# Minibinder substitutions against a Scalindua hemerythrin family protein

A tryptophan marked the helical site on the target, a hemerythrin family protein from Scalindua, with lysines and an arginine toward one end and acidic residues toward the other. An 89-residue minibinder was modelled against it. Every structure and outcome here came from computational prediction, with no experiment behind it.

Target sequence: MIKWDDKYSVNVSMIDEGHKKFIDLINKAARVQKDNNKRASAISEILIEITTFSKKHFRTEETCMVDCKYHDYKSHKDEHNRFSEIIPDYWEELADNELKVIDAILEHLKWWLTNHIQGTDRKYVDCFNKNGLK

Starting binder sequence: MEDEDEEEEDEREFYREVIEETLAFLRMAFERRMEKNPNSPASKEVKAEFHDAVADFEERIAESDDDPDESYEYLVEMFNKMFELLRRL

This is the structural model for those sequences.
């Protein structure tokens, strides 16, 4: 169970709320991994939630980057686009191996928290705060 | 008041986009599995059923008032139908 910690914050409350929801999704995926009851249905819900999150949260971040004229906008958006490229593979594989899919999803989400949220997202903080986003 | 109307319209457009993207992902998954056995009788039959199911869901979504709760129910129904089709391949 991953708990929110201020070390995850990017000093923009609207974006921090999105990251809190992402951590909740990691924790939900971990529960699904441990419980095989109706697992295919639970995984499909997670995939839909990942799609919902990525469209809303990435749109929010990208709008802020454009408004603040963030220097690395293109590279950051490329990471966002790559996040979703694997989702069709998960839908395809779900018909064959539910446990393999949920393991892969959980690993993907944890990797995103460590590398994108705690890494790439940190790079925009000074730009956003200088432009009044808090 | 105008701001509230714009927010509701943006939210409806957002859920439509989520539904369309999920359908696109499922269609890609289906096509990839079909490519493994493109000419089998089962694949041809399931392909027809998949095409009809997608058309039906797109029509239902276009006719809905884009109610978020109804949109989520449609996504769940869509998944269950598509998942059953994928398992037959």
């Amino acid at each position: 169970m991953i708990k929110w910690d201020d070390k995850y914050s990017v000093n923009v409350s609207m974006i921090d709320e999105g990251h809190k929801k992402f951590i909740d999704l990691i924790n939900k995926a971990a529960r699904v991994q441990k419980d095989n009851n109706k697992r295919a249905s639970a995984i499909s819900e997670i995939l839909i939630e990942i799609t919902t999150f990525s469209k809303k949260h990435f749109r929010t971040e990208e709008t802020c980057m454009v408004d603040c004229k963030y220097h690395d906008y293109k590279s950051h958006k490329d990471e966002h686009n790559r996040f979703s490229e694997i989702i069709p593979d998960y839908w395809e594989e779900l018909a064959d191996n539910e446990l393999k899919v949920i393991d892969a999803i959980l690993e993907h989400l944890k990797w995103w928290l460590t590398n994108h949220i705690q890494g790439t997202d940190r790079k925009y903080v000074d730009c956003f705060n200088k432009n009044g986003l808090k | 008041m105008e701001d509230e109307d714009e927010e509701e319209e943006d939210e409806r457009e957002f859920y439509r986009e989520v539904i369309e993207e999920t359908l696109a992902f499922l269609r890609m998954a289906f096509e990839r599995r079909m490519e493994k056995n493109p000419n089998s009788p089962a694949s041809k039959e399931v392909k027809a059923e998949f095409h009809d199911a997608v058309a039906d869901f797109e029509e239902r979504i276009a006719e809905s008032d884009d109610d978020p709760d109804e949109s989520y129910e449609y996504l769940v129904e869509m998944f269950n139908k598509m998942f059953e089709l994928l398992r037959r391949l």

The binder's helix 1 ran from the target's Lys55 and Arg59, past Trp91, to Asp89, Glu92 and Asp96. Helix 3 lay against the target's Ile48, Trp91, Leu94 and Ala95. Each trial made substitutions in the running best, initially the starting binder, and was compared with it.

## Trial 1: Phe14→Tyr, Glu17→Arg, Thr22→Asn

In helix 1, Phe14 rested on the target's Thr52, Lys55 and Lys56, Glu17 paired with its Arg59, and Thr22 only grazed the surface. The variant ranked lower and was dropped. Tyr14 hydrogen-bonded to the target backbone but left Thr52, Asn22 hydrogen-bonded to Thr51, and Arg17 found no stable partner. The new bonds apparently did not repay the lost packing and salt bridge.

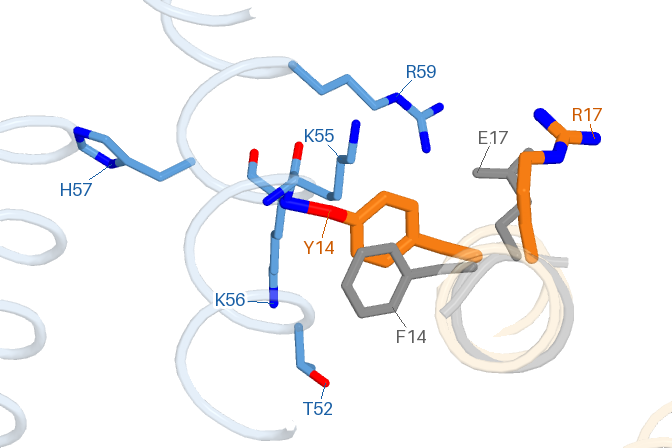
Phe14→Tyr and Glu17→Arg near the target's Thr52, Lys55, Lys56 and Arg59, with old side chains gray, new ones orange and target residues blue. Each close-up shows one of several predicted models, with close polar atoms joined by dashes; a bond that most other predictions lack is treated as absent in the text.

## Trial 2: Phe14→His, Glu21→Ala, Phe83→Tyr

Besides Phe14, this trial replaced Glu21, which paired with the target's Lys55, and helix 3's Phe83, which touched its Ala40, Leu94 and Ala95. Computed binding went down sharply, and the starting binder stayed. The complex could not be modelled reliably, so no new contacts could be read. Removing a salt bridge while making two nonpolar contacts more polar may have been too much.

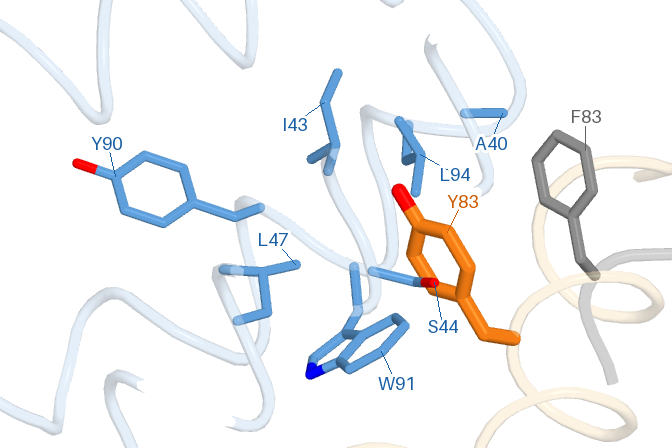
Phe83→Tyr, with the variant laid onto the earlier pose, near the target's Ala40, Trp91 and Leu94.

## Trial 3: Phe14→Met, Glu17→Asn, Leu26→Arg

Phe14 and Glu17 faced the target's basic patch, while Leu26, farther along helix 1, leaned on its Trp91. This was a far poorer predicted binder and was discarded. Its placement was too uncertain to interpret, though Asn cannot form a salt bridge and a charged Arg plausibly suited the tryptophan less than Leu did.

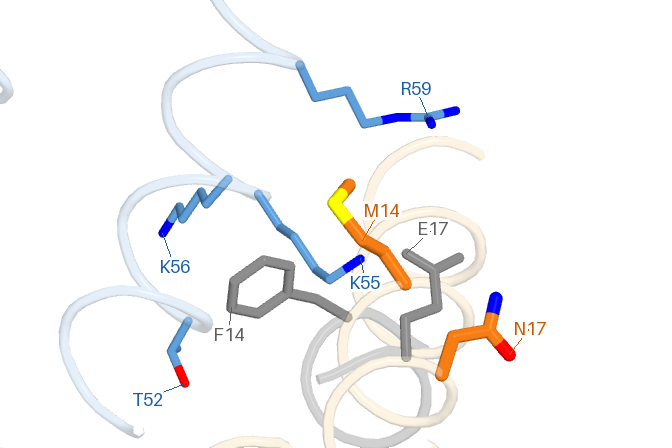
Phe14→Met and Glu17→Asn beside the target's Thr52, Lys55, Lys56 and Arg59.

## Trial 4: Phe25→His, Phe83→Val

Phe25, in the middle of helix 1, covered the target's Ile87 and Pro88, and Phe83 lay against its Ala40, Leu94 and Ala95. The variant ranked far higher and became the running best.

His25 kept both partners and added Trp91, while Val83 held only Ala95. The binder's Thr22 now reached Trp91, and its Tyr72 touched Ile48 and hydrogen-bonded to Thr52. Smaller side chains may have let the helices settle more closely, but neither substitution was tested alone.

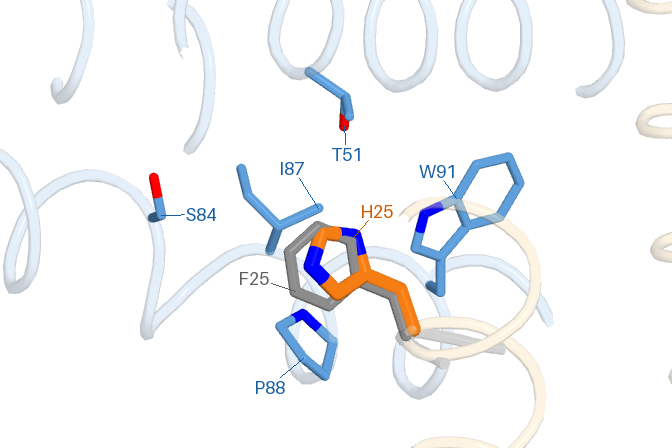
Phe25→His among the target's Ile87, Pro88 and Trp91.

## Trial 5: Phe14→Tyr, Glu21→Lys, Phe79→Leu

Phe14 and Glu21 flanked the target's Lys55, and Phe79 in helix 3 touched its Trp91 and Leu94. Predicted binding was reduced, so the trial 4 design remained. The binder shifted, Tyr14 lost Thr52, and Leu79 traded Leu94 for Ile48. Lys21 put a positive charge beside the target's Lys55, probably turning attraction into repulsion.

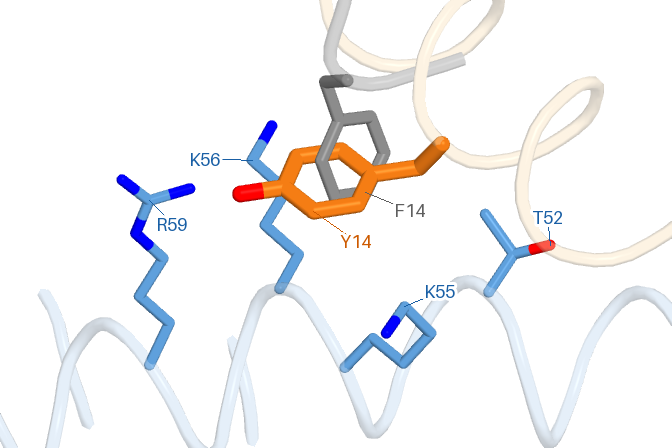
Phe14→Tyr beside the target's Thr52, Lys55, Lys56 and Arg59.

## Trial 6: Phe14→Met, Glu21→Asp

Phe14 spanned the target's Thr52, Lys55 and Lys56, while Glu21 touched its Thr51 and paired with Lys55. The variant was predicted to bind much worse and was set aside. Met14 lost Thr52, and the shorter Asp21 kept the salt bridge but lost Thr51. Packing on the target's Trp91 and Glu92 also thinned. Charge alone seemed insufficient at this end of helix 1, with shape and reach also mattering.

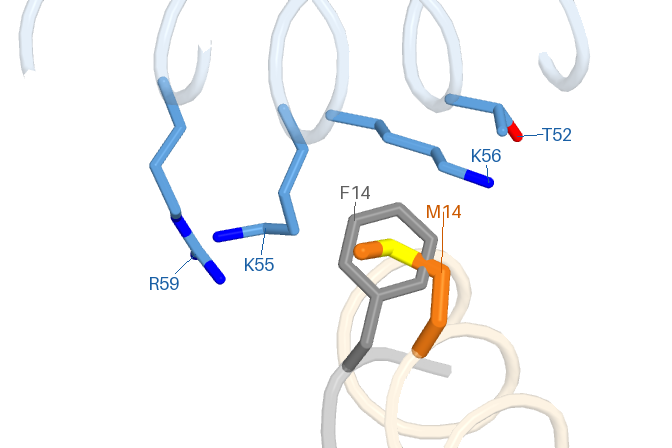
Phe14→Met near the target's Thr52, Lys55 and Lys56.

## Trial 7: Arg32→Tyr, Leu75→Ala

Arg32, late in helix 1, formed a salt bridge with the target's Asp89 and lay against its Glu92. Leu75 in helix 3 met its Ile48. Computed binding went down, and neither substitution was kept. Tyr32 only brushed Glu92, and Ala75 made no lasting contact. Losing either the charge pair or the hydrophobic contact could explain the drop.

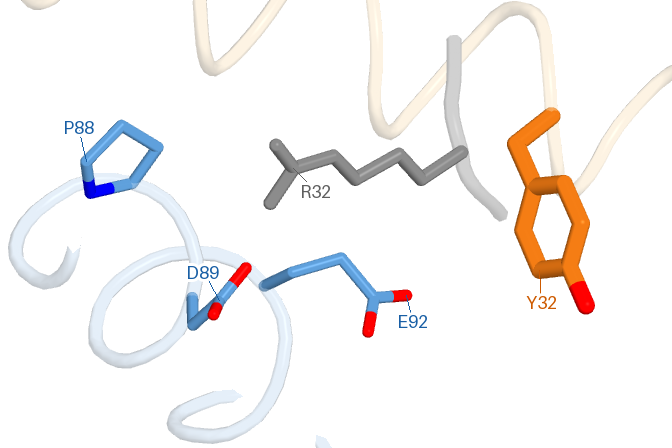
Arg32→Tyr near the target's Pro88, Asp89 and Glu92.

## Trial 8: Phe14→Ile, Leu26→Ser, Arg32→Asn

These helix 1 residues touched the target's Thr52 and neighbouring lysines, its Trp91, and its Asp89 and Glu92, respectively. The variant ranked below the running best and went no further. The binder moved, and although Ile14 kept the old partners, Ser26 and Asn32 lost theirs. Both were probably too short, and they also lacked Leu's nonpolar surface and Arg's charge.

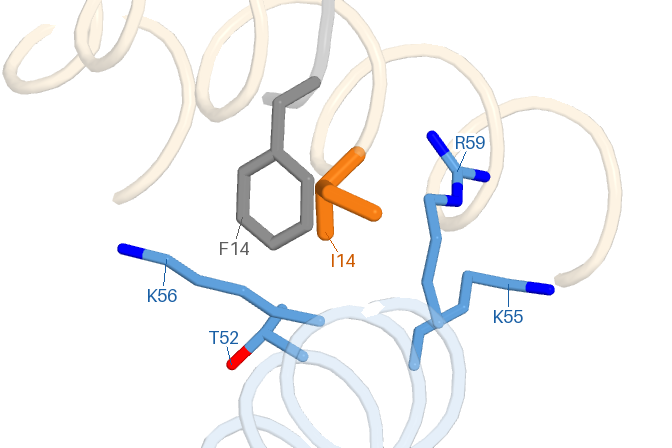
Phe14→Ile against the target's Thr52, Lys55 and Lys56.

## Trial 9: Glu21→Leu, Arg32→Glu

Glu21 paired with the target's Lys55, and Arg32 with its Asp89. The result was a poorer predicted binder, which was not retained. Leu21 lay against Thr51 and Lys55 but had no charge to offer, while Glu32 brought a negative charge close to Asp89 and Glu92. The lost salt bridges and added repulsion were the likely cost.

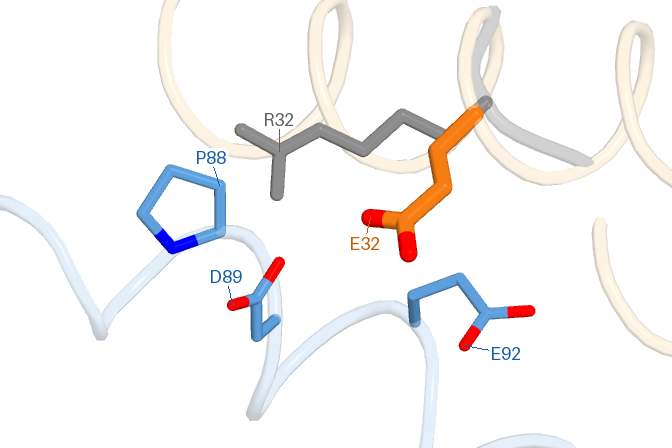
Arg32→Glu beside the target's Asp89 and Glu92.

## Trial 10: Glu17→Arg, Leu26→Val

Glu17 formed a salt bridge with the target's Arg59, and Leu26 touched its Trp91. Predicted binding was reduced, leaving the running best in place. Val26 still reached Trp91, but Arg17 had no settled contact, as in trial 1. That suggested the charge reversal facing the basic patch was the larger problem.

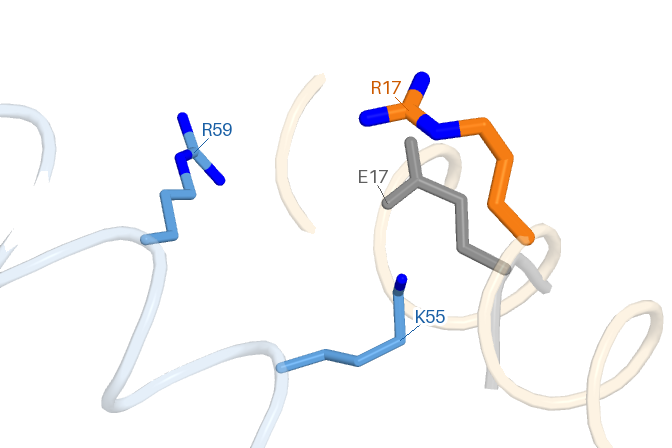
Glu17→Arg near the target's Lys55 and Arg59.

## Trial 11: Phe14→Tyr, Glu21→Asp, Val76→Tyr

Phe14 and Glu21 sat around the target's Thr51, Thr52 and Lys55, while Val76 in helix 3 touched its Ser44. The variant ranked far lower and was dropped. Tyr76 reached Glu45 and Ile48. Tyr14 hydrogen-bonded to Arg59 but left Thr52, and the binder's Glu17 lost its salt bridge to that arginine. Asp21 again lost Thr51. Its presence in two large drops suggested it was too short, though position 14 changed both times.

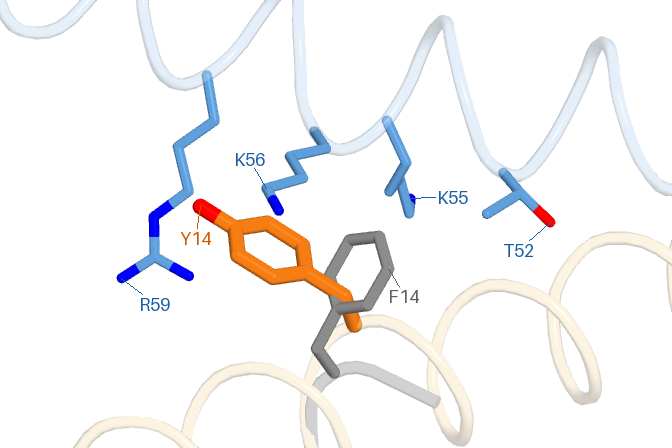
Phe14→Tyr beside the target's Lys55, Lys56 and Arg59.

## Trial 12: Arg32→Gly, Lys36→Ala, Val83→Ser

Arg32 and Lys36 paired with the target's Asp89 and Glu92, and Val83 rested on its Ala95. Computed binding went down steeply, and the variant was discarded. Gly32 and Ala36 no longer engaged the target, and Ser83 scarcely reached Ala95. This probably stripped the acidic end of much of its charge pairing, and glycine may also have loosened the helix.

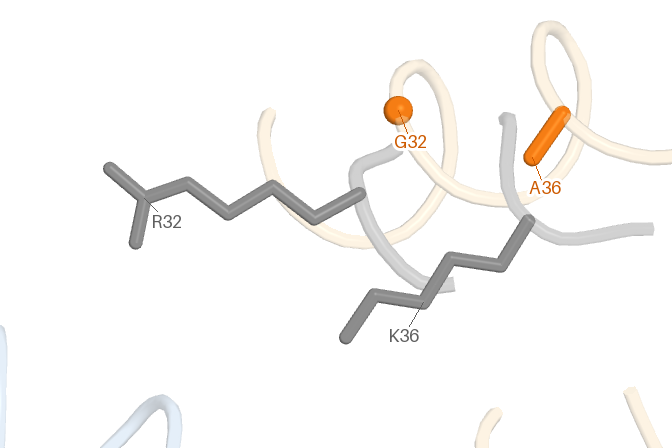
Arg32→Gly and Lys36→Ala, with the old binder laid onto the new pose and no target residue near enough to draw.

## Trial 13: Glu17→Gln, Thr22→Ser, Arg32→Trp

Glu17 and Arg32 paired with the target's Arg59 and Asp89, and Thr22 touched its Trp91. The variant was predicted to bind worse and was not carried forward. Gln17 and Ser22 made only glancing contacts, while Trp32 spread across Pro88, Asp89 and Glu92. That broad packing apparently did not compensate for neutralizing charges at both ends of the interface.

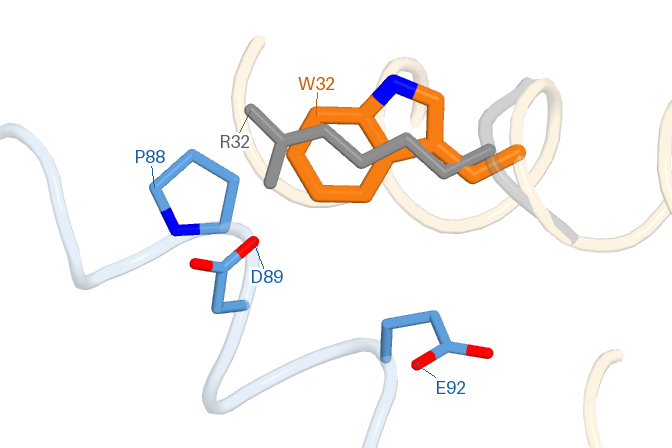
Arg32→Trp against the target's Pro88, Asp89 and Glu92.

## Trial 14: Val76→Leu, Phe79→Ala, Arg87→Lys

In helix 3, Val76 touched the target's Ser44, Phe79 met its Trp91 and Leu94, and Arg87 had no regular partner. Predicted binding was improved, and this variant became the running best.

Leu76 covered Ser44, Glu45 and Ile48, Ala79 kept Trp91, and Lys87 reached Ala95. The binder's Tyr72 and Asn80 gained hydrogen bonds to Glu45 and Ser41, although its Thr22 and His25 left Trp91. Moving bulk from position 79 to 76 may have seated helix 3 better, but the three effects could not be separated.

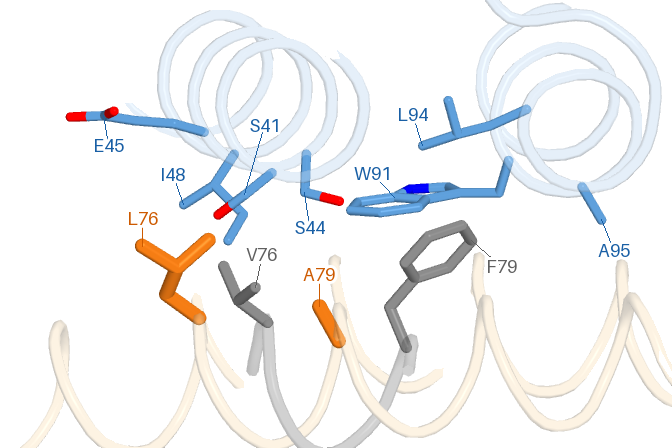
Val76→Leu and Phe79→Ala facing the target's Ser44, Glu45, Ile48 and Trp91.

## Trial 15: Arg27→Ile, Met28→Ile

In helix 1, Arg27 stayed clear of the target and Met28 lay on its Pro88. Predicted binding was essentially unchanged, so the trial 14 design stayed. Ile27 also stayed clear, and Ile28 kept Pro88, which seemed to accept either nonpolar side chain.

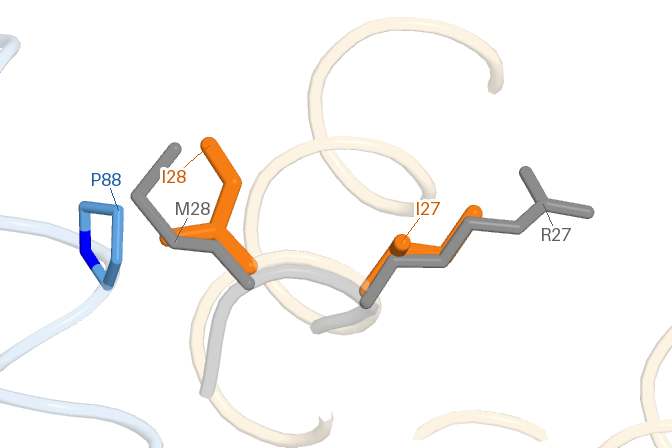
Met28→Ile and Arg27→Ile, shown with the target's Pro88.

## Trial 16: Pro38→Ala, Arg60→Asp

Neither Pro38, in a loop, nor Arg60, in helix 2, made steady contact with the target. The variant ranked about level and was not adopted. Both replacements also stayed off the interface, probably explaining why even a charge reversal was tolerated.

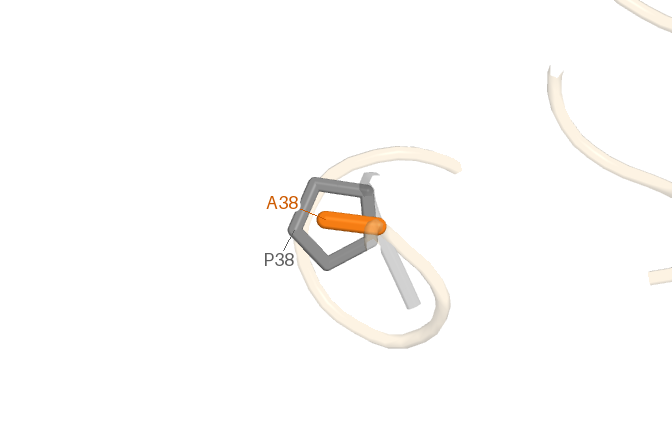
Pro38→Ala, with no target residue close enough to draw.

## Trial 17: Arg33→Lys, Tyr72→Lys, Asn80→Ile

Arg33 in helix 1 paired with the target's Glu92 and Asp96. In helix 3, Tyr72 hydrogen-bonded to its Glu45, and Asn80 to its Ser41 and Ser44. Computed binding held about steady, and the running best was retained. Lys33 kept the Asp96 salt bridge, Lys72 lost contact, and Ile80 rested on Ser41. The hydrogen bonds may have been dispensable, or offset by a new salt bridge from the binder's Lys87 to the target's Glu98.

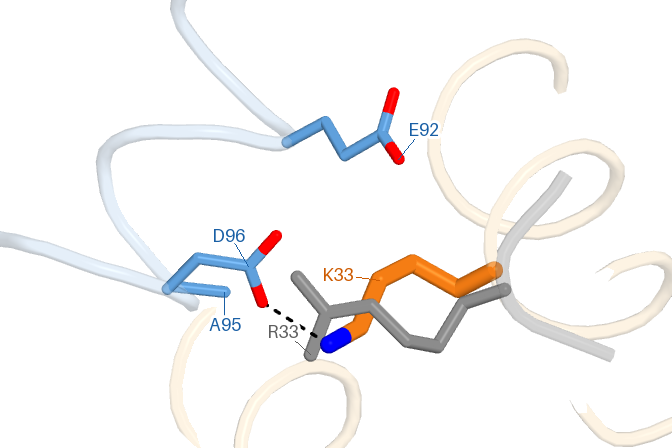
Arg33→Lys near the target's Glu92, Ala95 and Asp96.

## The final design

The best design overall came from trial 14 and carried Phe25→His, Val76→Leu, Phe79→Ala, Phe83→Val and Arg87→Lys. It ranked far higher than the start, with a confidently predicted interface.

Final binder sequence: MEDEDEEEEDEREFYREVIEETLAHLRMAFERRMEKNPNSPASKEVKAEFHDAVADFEERIAESDDDPDESYEYLLEMANKMVELLKRL

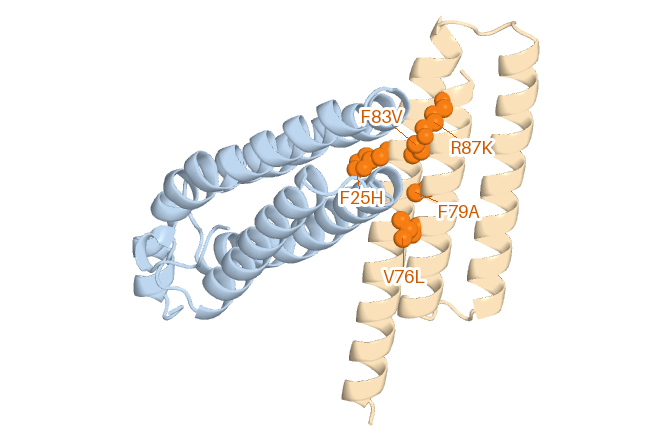
The final complex, with the target pale blue, the binder pale orange and side chains that differ from the start as orange spheres.

## What the target wants from a binder

The predictions favored complementary charges at both ends of helix 1: Glu17 and Glu21 facing the target's Arg59 and Lys55, and Arg32, supported by basic residues at 33 and 36, facing its Asp89, Glu92 and Asp96. They also favored keeping Phe14 against the target's Thr52 and lysines, and Leu26 on its Trp91. Every variant altering position 14, 17, 21, 26 or 32 ranked lower, though always with other substitutions present.

Around the target's Ile87, Pro88, Trp91 and Ala95, the predictions favored His25 and small nonpolar Ala79 and Val83 over the original phenylalanines, with Leu75 and Leu76 covering its Ile48. Binder positions 27, 28, 38 and 60 tolerated the changes tried. The things to avoid were like charges facing either charged patch, shortening Glu21, and giving up salt bridges or nonpolar packing for extra hydrogen bonds or bulk.